# Nanobody variants against a bacterial AMMECR1 domain-containing protein

Target, an AMMECR1 domain-containing protein: MLNQEEQQKLLNICKQTVEEYIKNNNILDWQIDDQNLNAHMGAFVSIYNKKELRGCVGMIKPQKPLWQTICDIAIAAATEDNRFISIQKDELIDLTYEINVLSVPKKINNWQDIILGIHGVIIKKGFRSGVFLPGVAADTGWGLEEFLSQLCYQKADLPPDAYKNDPEVEISIFTTQIIK

Starting nanobody, numbered sequentially along the chain: EVQLLESGGGLVQPGGSLRLSCAASGRTSSIIAMGWFRQAPGKGREFVATIHLNGGRTYYGDSVKGRFTISRDNSKNTAYLQMNSLRAEDTAVYYCAASESPFFFTDSGNDYDYWGQGTQVTVSS

Co-folded model of the target and the binder:
């Protein structure tokens, strides 16, 4: 759990990293001593221009400190989300950023233990995997079974009922701390 | 359309090294990441490594971290996998993969749009 000072610092790292990359094609390096910002936590970065999504990229299994992961995925959200044209210099003043910091995922044995709105969910079989953040259920209005069917089908490229009928499927849950 | 061609596979002794290459051809300007997966006999494909064009970000599977290094030469549209300290368990067909899309997992095969035909690596005396 990040405190308020850590949250503000992470947002600043995210914002300045995107701005410097877009303006100057330069990747900032940071001196970060904070223990929590150096922890290996997963994260998502979402970038908005006046409430419209311009990119969203995440890293579930980080191999780097949180602050470095944010730098990586912020650049990716700004320039590598193919649903959108790369962020342009003239947009920078209008951008807002949202960061979701993930708890370490916990494997569960029973999909019915998932609490919509609280848990993000990872589903995995072999090299196929998919994830929904906790907020997806509220955004869609889906109940638990529809939520999991859509996770399987739309995100993991698995049969919609794989979460309950496939013994090789692994289900993990996590929580998020939203920073904006 | 993008085509990927792997090379550099072969037979090597335990503790040895190999360097794999993956040359991309066709509409390569749309590629944002290149990576490697491997498949040992009787097993599913396992993530090995990936590298992103922007910023040169690299990611590795747990079983190869510290021993393998992925790199790229954008002027040649080629990714390289330097494999050091090879072990018998590294024996597999190695597949190059490329993506036009952002990844959430990097180790998820369903995030890669193009695949090569594979090159055999055998680690044996």
């Amino acid at each position: 759990m990040l405190n308020q000072e850590e949250q503000q610092k992470l947002l600043n790292i995210c914002k300045q990293t995107v701005e410097e990359y877009i303006k100057n094609n330069n990747i900032l390096d940071w001196q970060i001593d904070d223990q929590n910002l150096n922890a290996h936590m997963g994260a998502f970065v979402s970038i908005y221009n006046k409430k419209e999504l311009r990119g969203c990229v995440g890293m579930i299994k980080p191999q780097k400190p949180l602050w470095q992961t944010i730098c990586d995925i912020a650049i990716a959200a700004a320039t590598e989300d193919n649903r959108f044209i790369s962020i342009q210099k003239d947009e920078l003043i209008d951008l807002t950023y949202e960061i979701n910091v993930l708890s370490v995922p916990k494997k569960i044995n029973n999909w019915q233990d998932i609490i919509l709105g609280i848990h993000g969910v990872i589903i995995k079989k072999g090299f196929r995997s998919g994830v929904f953040l906790p907020g997806v259920a509220a955004d869609t209005g889906w109940g638990l079974e529809e939520f999991l069917s859509q996770l399987c089908y739309q995100k993991a490229d698995l049969p919609p009922d794989a979460y309950k009928n496939d013994p090789e499927v692994e289900i993990s849950i996590f929580t998020t701390q939203i920073i904006k | 359309e993008v085509q990927l061609l792997e090379s550099g596979g072969g037979l090597v002794q335990p503790g040895g090294s190999l360097r794999l290459s993956c040359a991309a051809s066709g509409r390569t300007s749309s590629i944002i990441a290149m990576g490697w997966f491997r498949q040992a006999p009787g097993k599913g494909r396992e993530f090995v490594a990936t590298i992103h064009l922007n910023g040169g970000r690299t990611y590795y599977g747990d079983s190869v971290k510290g021993r393998f290094t992925i790199s790229r030469d954008n002027s040649k549209n080629t990714a390289y996998l330097q494999m050091n300290s090879l072990r018998a368990e590294d024996t597999a067909v190695y597949y190059c993969a490329a993506s036009e899309s952002p990844f959430f997992f990097t180790d998820s095969g369903n995030d890669y749009d193009y695949w090569g035909q594979g090159t055999q690596v055998t680690v044996s005396s």

All structures and binding changes here are computed, not measured, and reflect how a structure prediction rates each variant's interface.

## Design 1

With tyrosine in place of Asn110, the binder is predicted to bind far worse. The asparagine, in CDR3, hydrogen-bonds to the backbone of target Ser129 and Lys155. The variant has no reliable pose, but a bulky ring probably cannot reproduce the small amide's bonds.

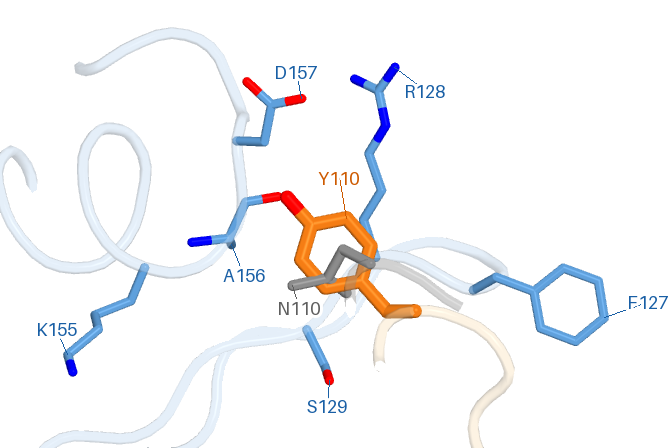
Tyrosine (orange) replaces binder Asn110 (gray) near target Ser129 and Lys155 (blue). The close-ups each come from a single predicted structure, whose polar contacts are dashed; the text counts only contacts that most of the models share.

## Design 2

Phenylalanine in place of Gly55, with arginine in place of Glu100, ranks lower. The CDR2 glycine grazes target Ile27, while the CDR3 glutamate's backbone hydrogen-bonds to target Asn82. The new pose is too uncertain to explain the loss.

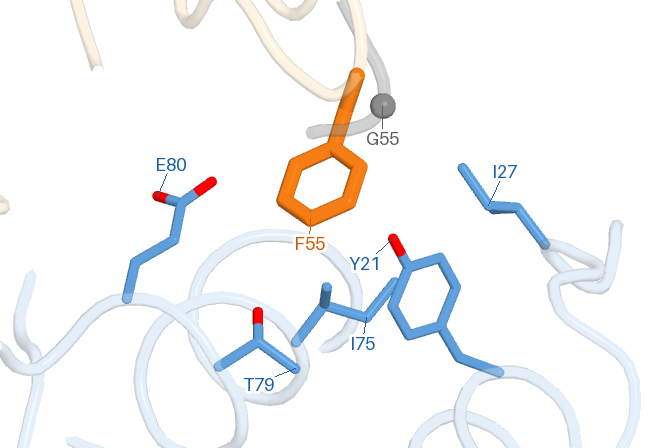
Phenylalanine replaces binder Gly55 near target Ile27 and Ile75.

## Design 3

Asparagine in place of Phe103 and serine in place of Gly109 give a predicted loss. Within CDR3, Phe103 lightly contacts target Val57 and Gly58, and Gly109 bonds backbone to backbone with target Phe127. Serine might restrict that loop, but the variant cannot be placed confidently.

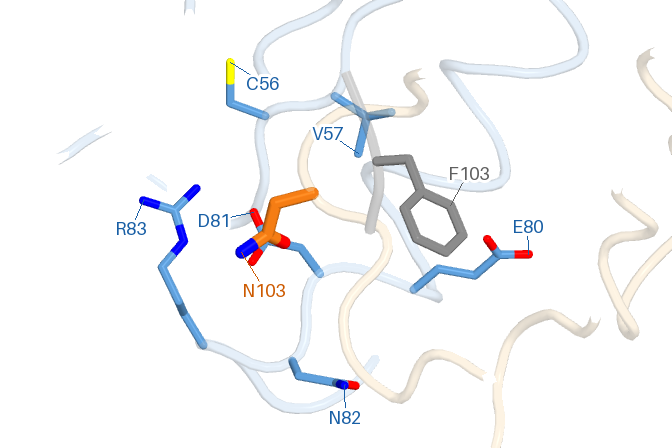
Asparagine replaces binder Phe103, overlaid on the earlier pose near target Val57 and Glu80.

## Design 4

Tyrosine in place of Phe104 and aspartate in place of Ser108 are together predicted to be damaging. In CDR3, Phe104 rests against target Phe44, Gly58 and Val131, and Ser108 hydrogen-bonds to target Ser129. A hydroxyl may suit that nonpolar patch poorly, though no dependable pose confirms it.

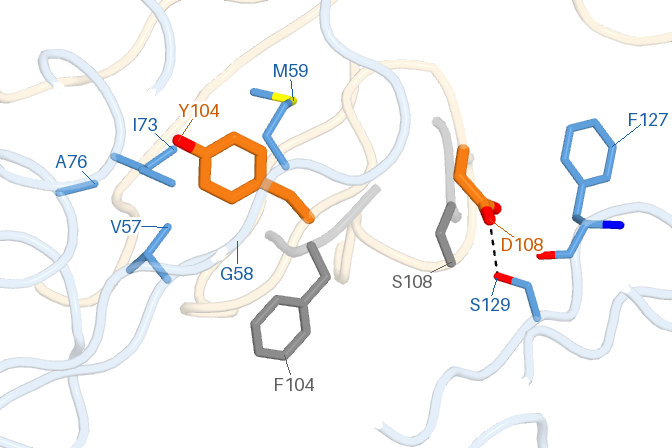
Tyrosine and aspartate replace binder Phe104 and Ser108 near target Gly58 and Ser129.

## Design 5

Alanine in place of Gly109 plus threonine in place of Asn110 ranks far lower. The original pair bonds to the target backbone at Phe127, Ser129 and Lys155. Such bonds need precise geometry, which either mutation could disturb; the resulting pose is uncertain.

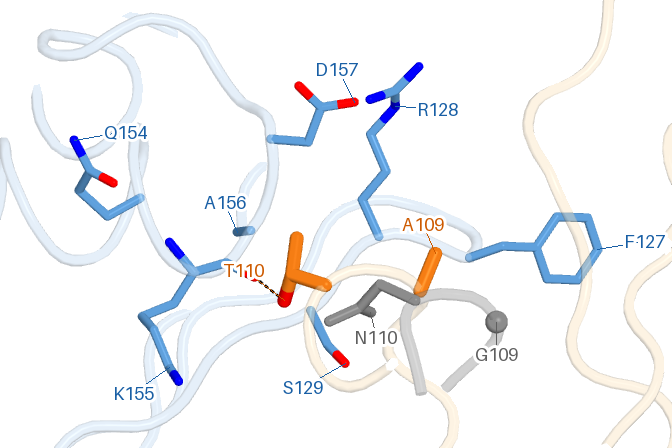
Alanine and threonine replace binder Gly109 and Asn110 near target Phe127 and Lys155.

## Design 6

Histidine in place of Arg57 and aspartate in place of Asn110 bring a large predicted loss. Arg57, in CDR2, forms a salt bridge with target Glu80. No clear pose emerges, but histidine is mostly neutral, and aspartate lacks asparagine's hydrogen-bond donor, so both could contribute.

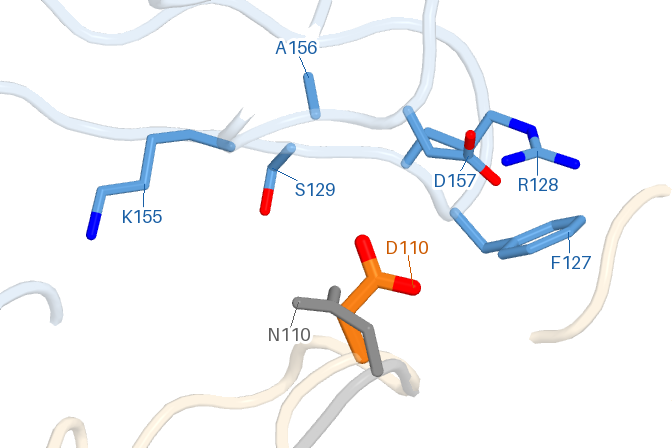
Aspartate replaces binder Asn110 near target Ser129, Lys155 and Asp157.

## Design 7

With isoleucine in place of Gly55 and tyrosine in place of Asp111, the binder is predicted to bind better. Ile55 lies against target Ile27, Asp72 and Ile75, plausibly filling space that glycine leaves empty. In CDR3, Tyr111 hydrogen-bonds to the backbone of target Ser129, whereas aspartate has no stable partner. Binder Arg57 also shifts its salt bridge from target Glu80 to Asp72. Either mutation may be responsible, and both carry forward in the best design so far.

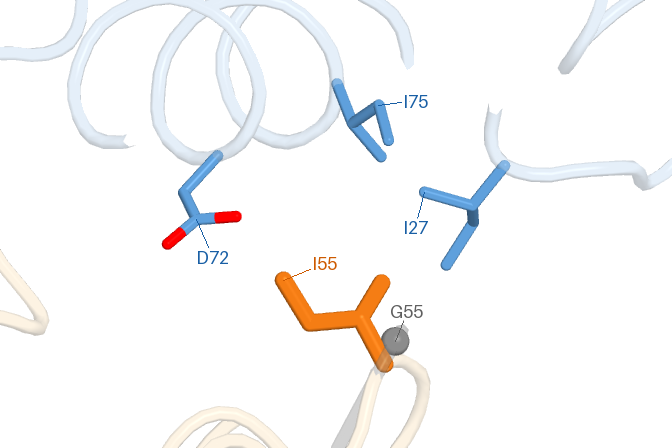
Isoleucine replaces binder Gly55 near target Ile27, Asp72 and Ile75.

## Design 8

Serine in place of both Arg57 and Glu100 yields a large predicted gain over design 7. Ser57 trades arginine's salt bridge for hydrogen bonds to target Lys64 and Asp72, suggesting that a small neutral group fits between these opposite charges. Ser100 only brushes target Asn82, losing the backbone bond. Their separate effects are unknown, and both join the best design so far.

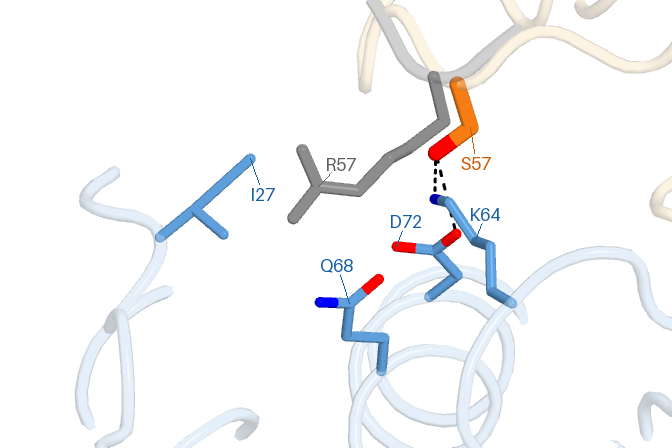
Serine replaces binder Arg57 near target Lys64 and Asp72.

## Design 9

Aspartate in place of Ser100, with arginine in place of Asn110, ranks far below design 8. Binder Ser100 makes little contact, whereas Asn110 keeps its bonds and now also touches target Arg128. An arginine there could be crowded or repelled, although the pose is unresolved.

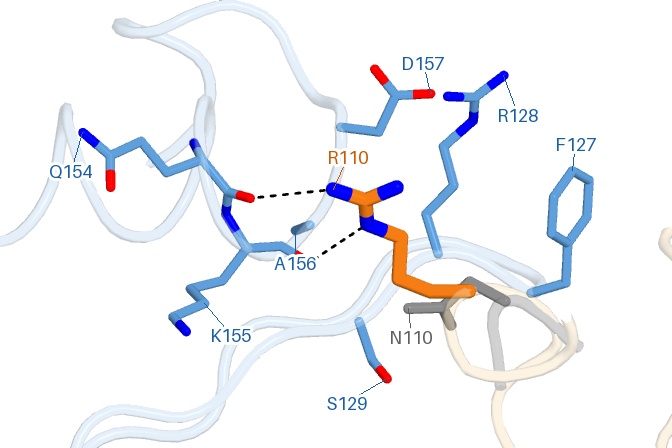
Arginine replaces binder Asn110 near target Arg128 and Lys155.

## Design 10

Aspartate in place of Phe103 and glycine in place of Asn110 produce a predicted loss. Asp103 exchanges packing against target Met59 for a hydrogen bond to the backbone of target Gly58, and Gly110 makes no lasting contact. Extra packing by binder Phe104 and Phe105 apparently fails to compensate.

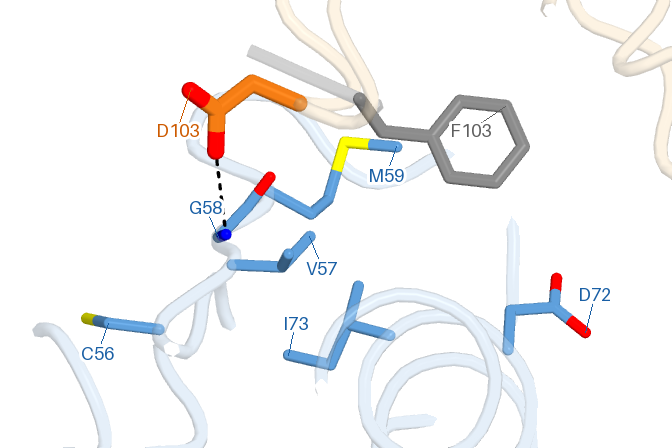
Aspartate replaces binder Phe103 near target Gly58 and Met59.

## Design 11

Given histidine in place of Ser57 and methionine in place of Phe105, the binder is predicted to bind far worse. His57 still hydrogen-bonds to target Asp72, but no longer to Lys64. In CDR3, Met105 retains the ring's contacts with target Ile60, Ile122, Ser129 and Val131, but loses Gly130. Packing against target Glu80 and Arg128 also lapses elsewhere. These modest changes only partly explain the drop.

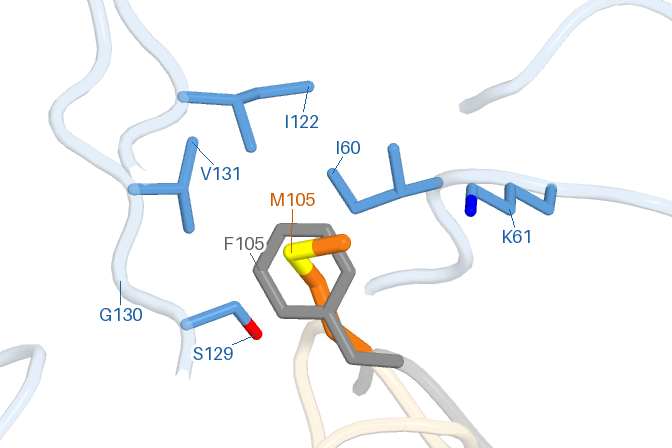
Methionine replaces binder Phe105 near target Ile60, Ile122 and Val131.

## Design 12

Aspartate in place of Ser57 plus phenylalanine in place of Tyr111 is predicted to be very damaging. Asp57 gains a salt bridge to target Lys64 but sits near target Asp72, which probably repels it. Phe111, lacking the hydroxyl, loses tyrosine's faint contacts around target Ser129, and binder Ile55 leaves target Ile75.

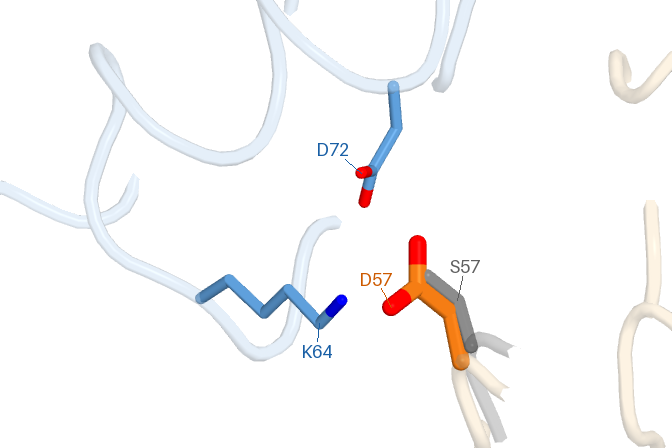
Aspartate replaces binder Ser57 near target Lys64 and Asp72.

## Design 13

Valine in place of Ile32 is predicted to be advantageous over design 8, giving the best design so far. Both versions of this CDR1 residue lean on target Glu80. The gains lie elsewhere: binder Pro102 meets target Ala76, and binder Phe103 meets target Val57. The smaller side chain may let CDR3 settle closer.

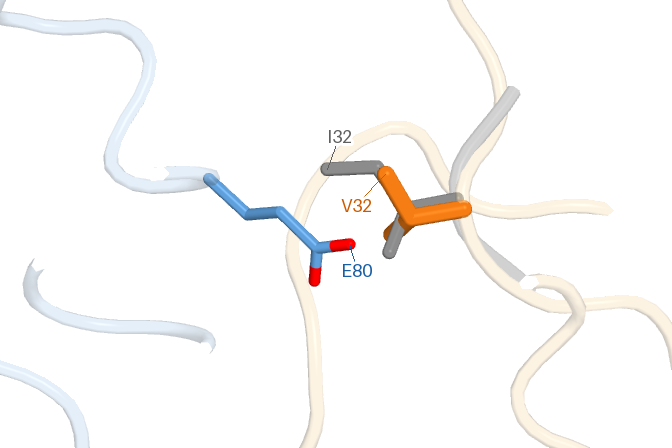
Valine replaces binder Ile32 beside target Glu80.

## Design 14

Phenylalanine in place of Asn54, with lysine in place of Asn110, ranks far below design 13. Phenylalanine cannot supply the CDR2 asparagine's hydrogen bond to target Glu80, and lysine seems ill-suited to the amide's site beside target Arg128. Without a trustworthy pose, these explanations remain tentative.

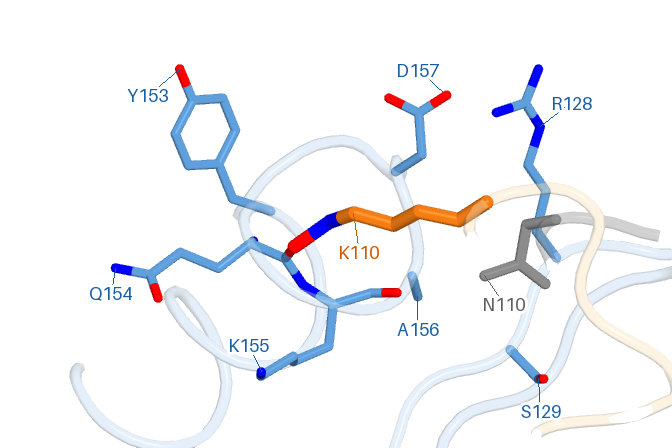
Lysine replaces binder Asn110 near target Arg128 and Lys155.

## Design 15

Tyrosine in place of Phe105 and arginine in place of Gly109 cause a large predicted loss. Tyr105 gives up target Ile122 and Val131 and touches Lys61, perhaps because its hydroxyl resists burial. Arg109 preserves the backbone bond to target Phe127 but brings like charge near target Arg128. New framework contacts with Phe127 apparently cannot offset this.

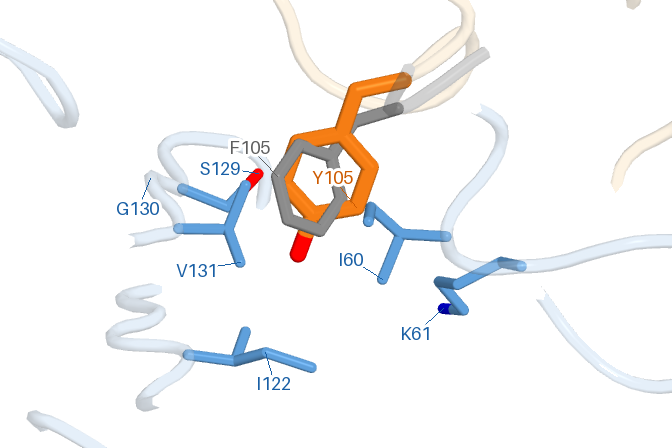
Tyrosine replaces binder Phe105 near target Lys61, Ile122 and Val131.

## Design 16

With aspartate in place of both Phe103 and Ser108, the binder is predicted to bind worse. Asp108 still hydrogen-bonds to target Ser129. Asp103 bonds to the backbone of target Gly58 but forfeits the ring's packing against target Val57, Met59, Asp72, Ile73 and Ala76. As in design 10, lost nonpolar contact is a plausible cause, though neither design isolates it.

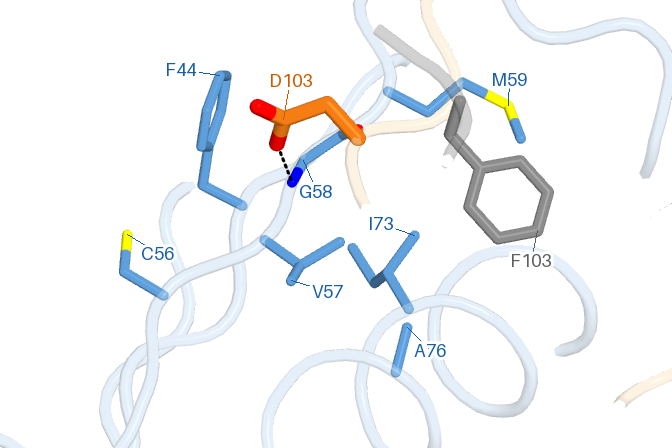
Aspartate replaces binder Phe103 near target Val57, Gly58 and Met59.

## What the predictions favor

Design 13 ranks highest overall and is predicted to bind far better than the start, with a confidently modelled interface. It carries Val32, Ile55, Ser57, Ser100 and Tyr111.

Its sequence: EVQLLESGGGLVQPGGSLRLSCAASGRTSSIVAMGWFRQAPGKGREFVATIHLNIGSTYYGDSVKGRFTISRDNSKNTAYLQMNSLRAEDTAVYYCAASSSPFFFTDSGNYYDYWGQGTQVTVSS

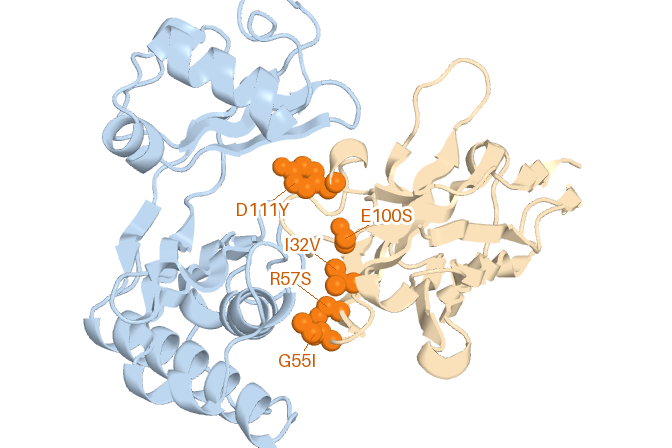
The final complex shows the target in pale blue, the binder in pale orange and mutated side chains as orange spheres.

The predictions favor a nonpolar CDR3 core, with binder Pro102, Phe103, Phe104 and Phe105 covering the target surface around Val57, Ile60 and Val131. Beside it, binder Asp107 pairs with target Lys61, while Ser108, Gly109, Asn110 and Tyr111 supply hydrogen bonds around target Ser129. Every design that replaces Asn110 ranks lower.

Outside CDR3, they favor valine at binder position 32, aliphatic packing at 55, a small neutral hydroxyl at 57, and hydrogen-bond donors at 52 and 54 facing target Glu80.

They disfavor polar replacements for the core phenylalanines, larger residues at 109, and added charge at 57 or 108 to 110. Only Val32 and Tyr110 are tested alone, so the other preferences are inferred from paired mutations and modelled contacts.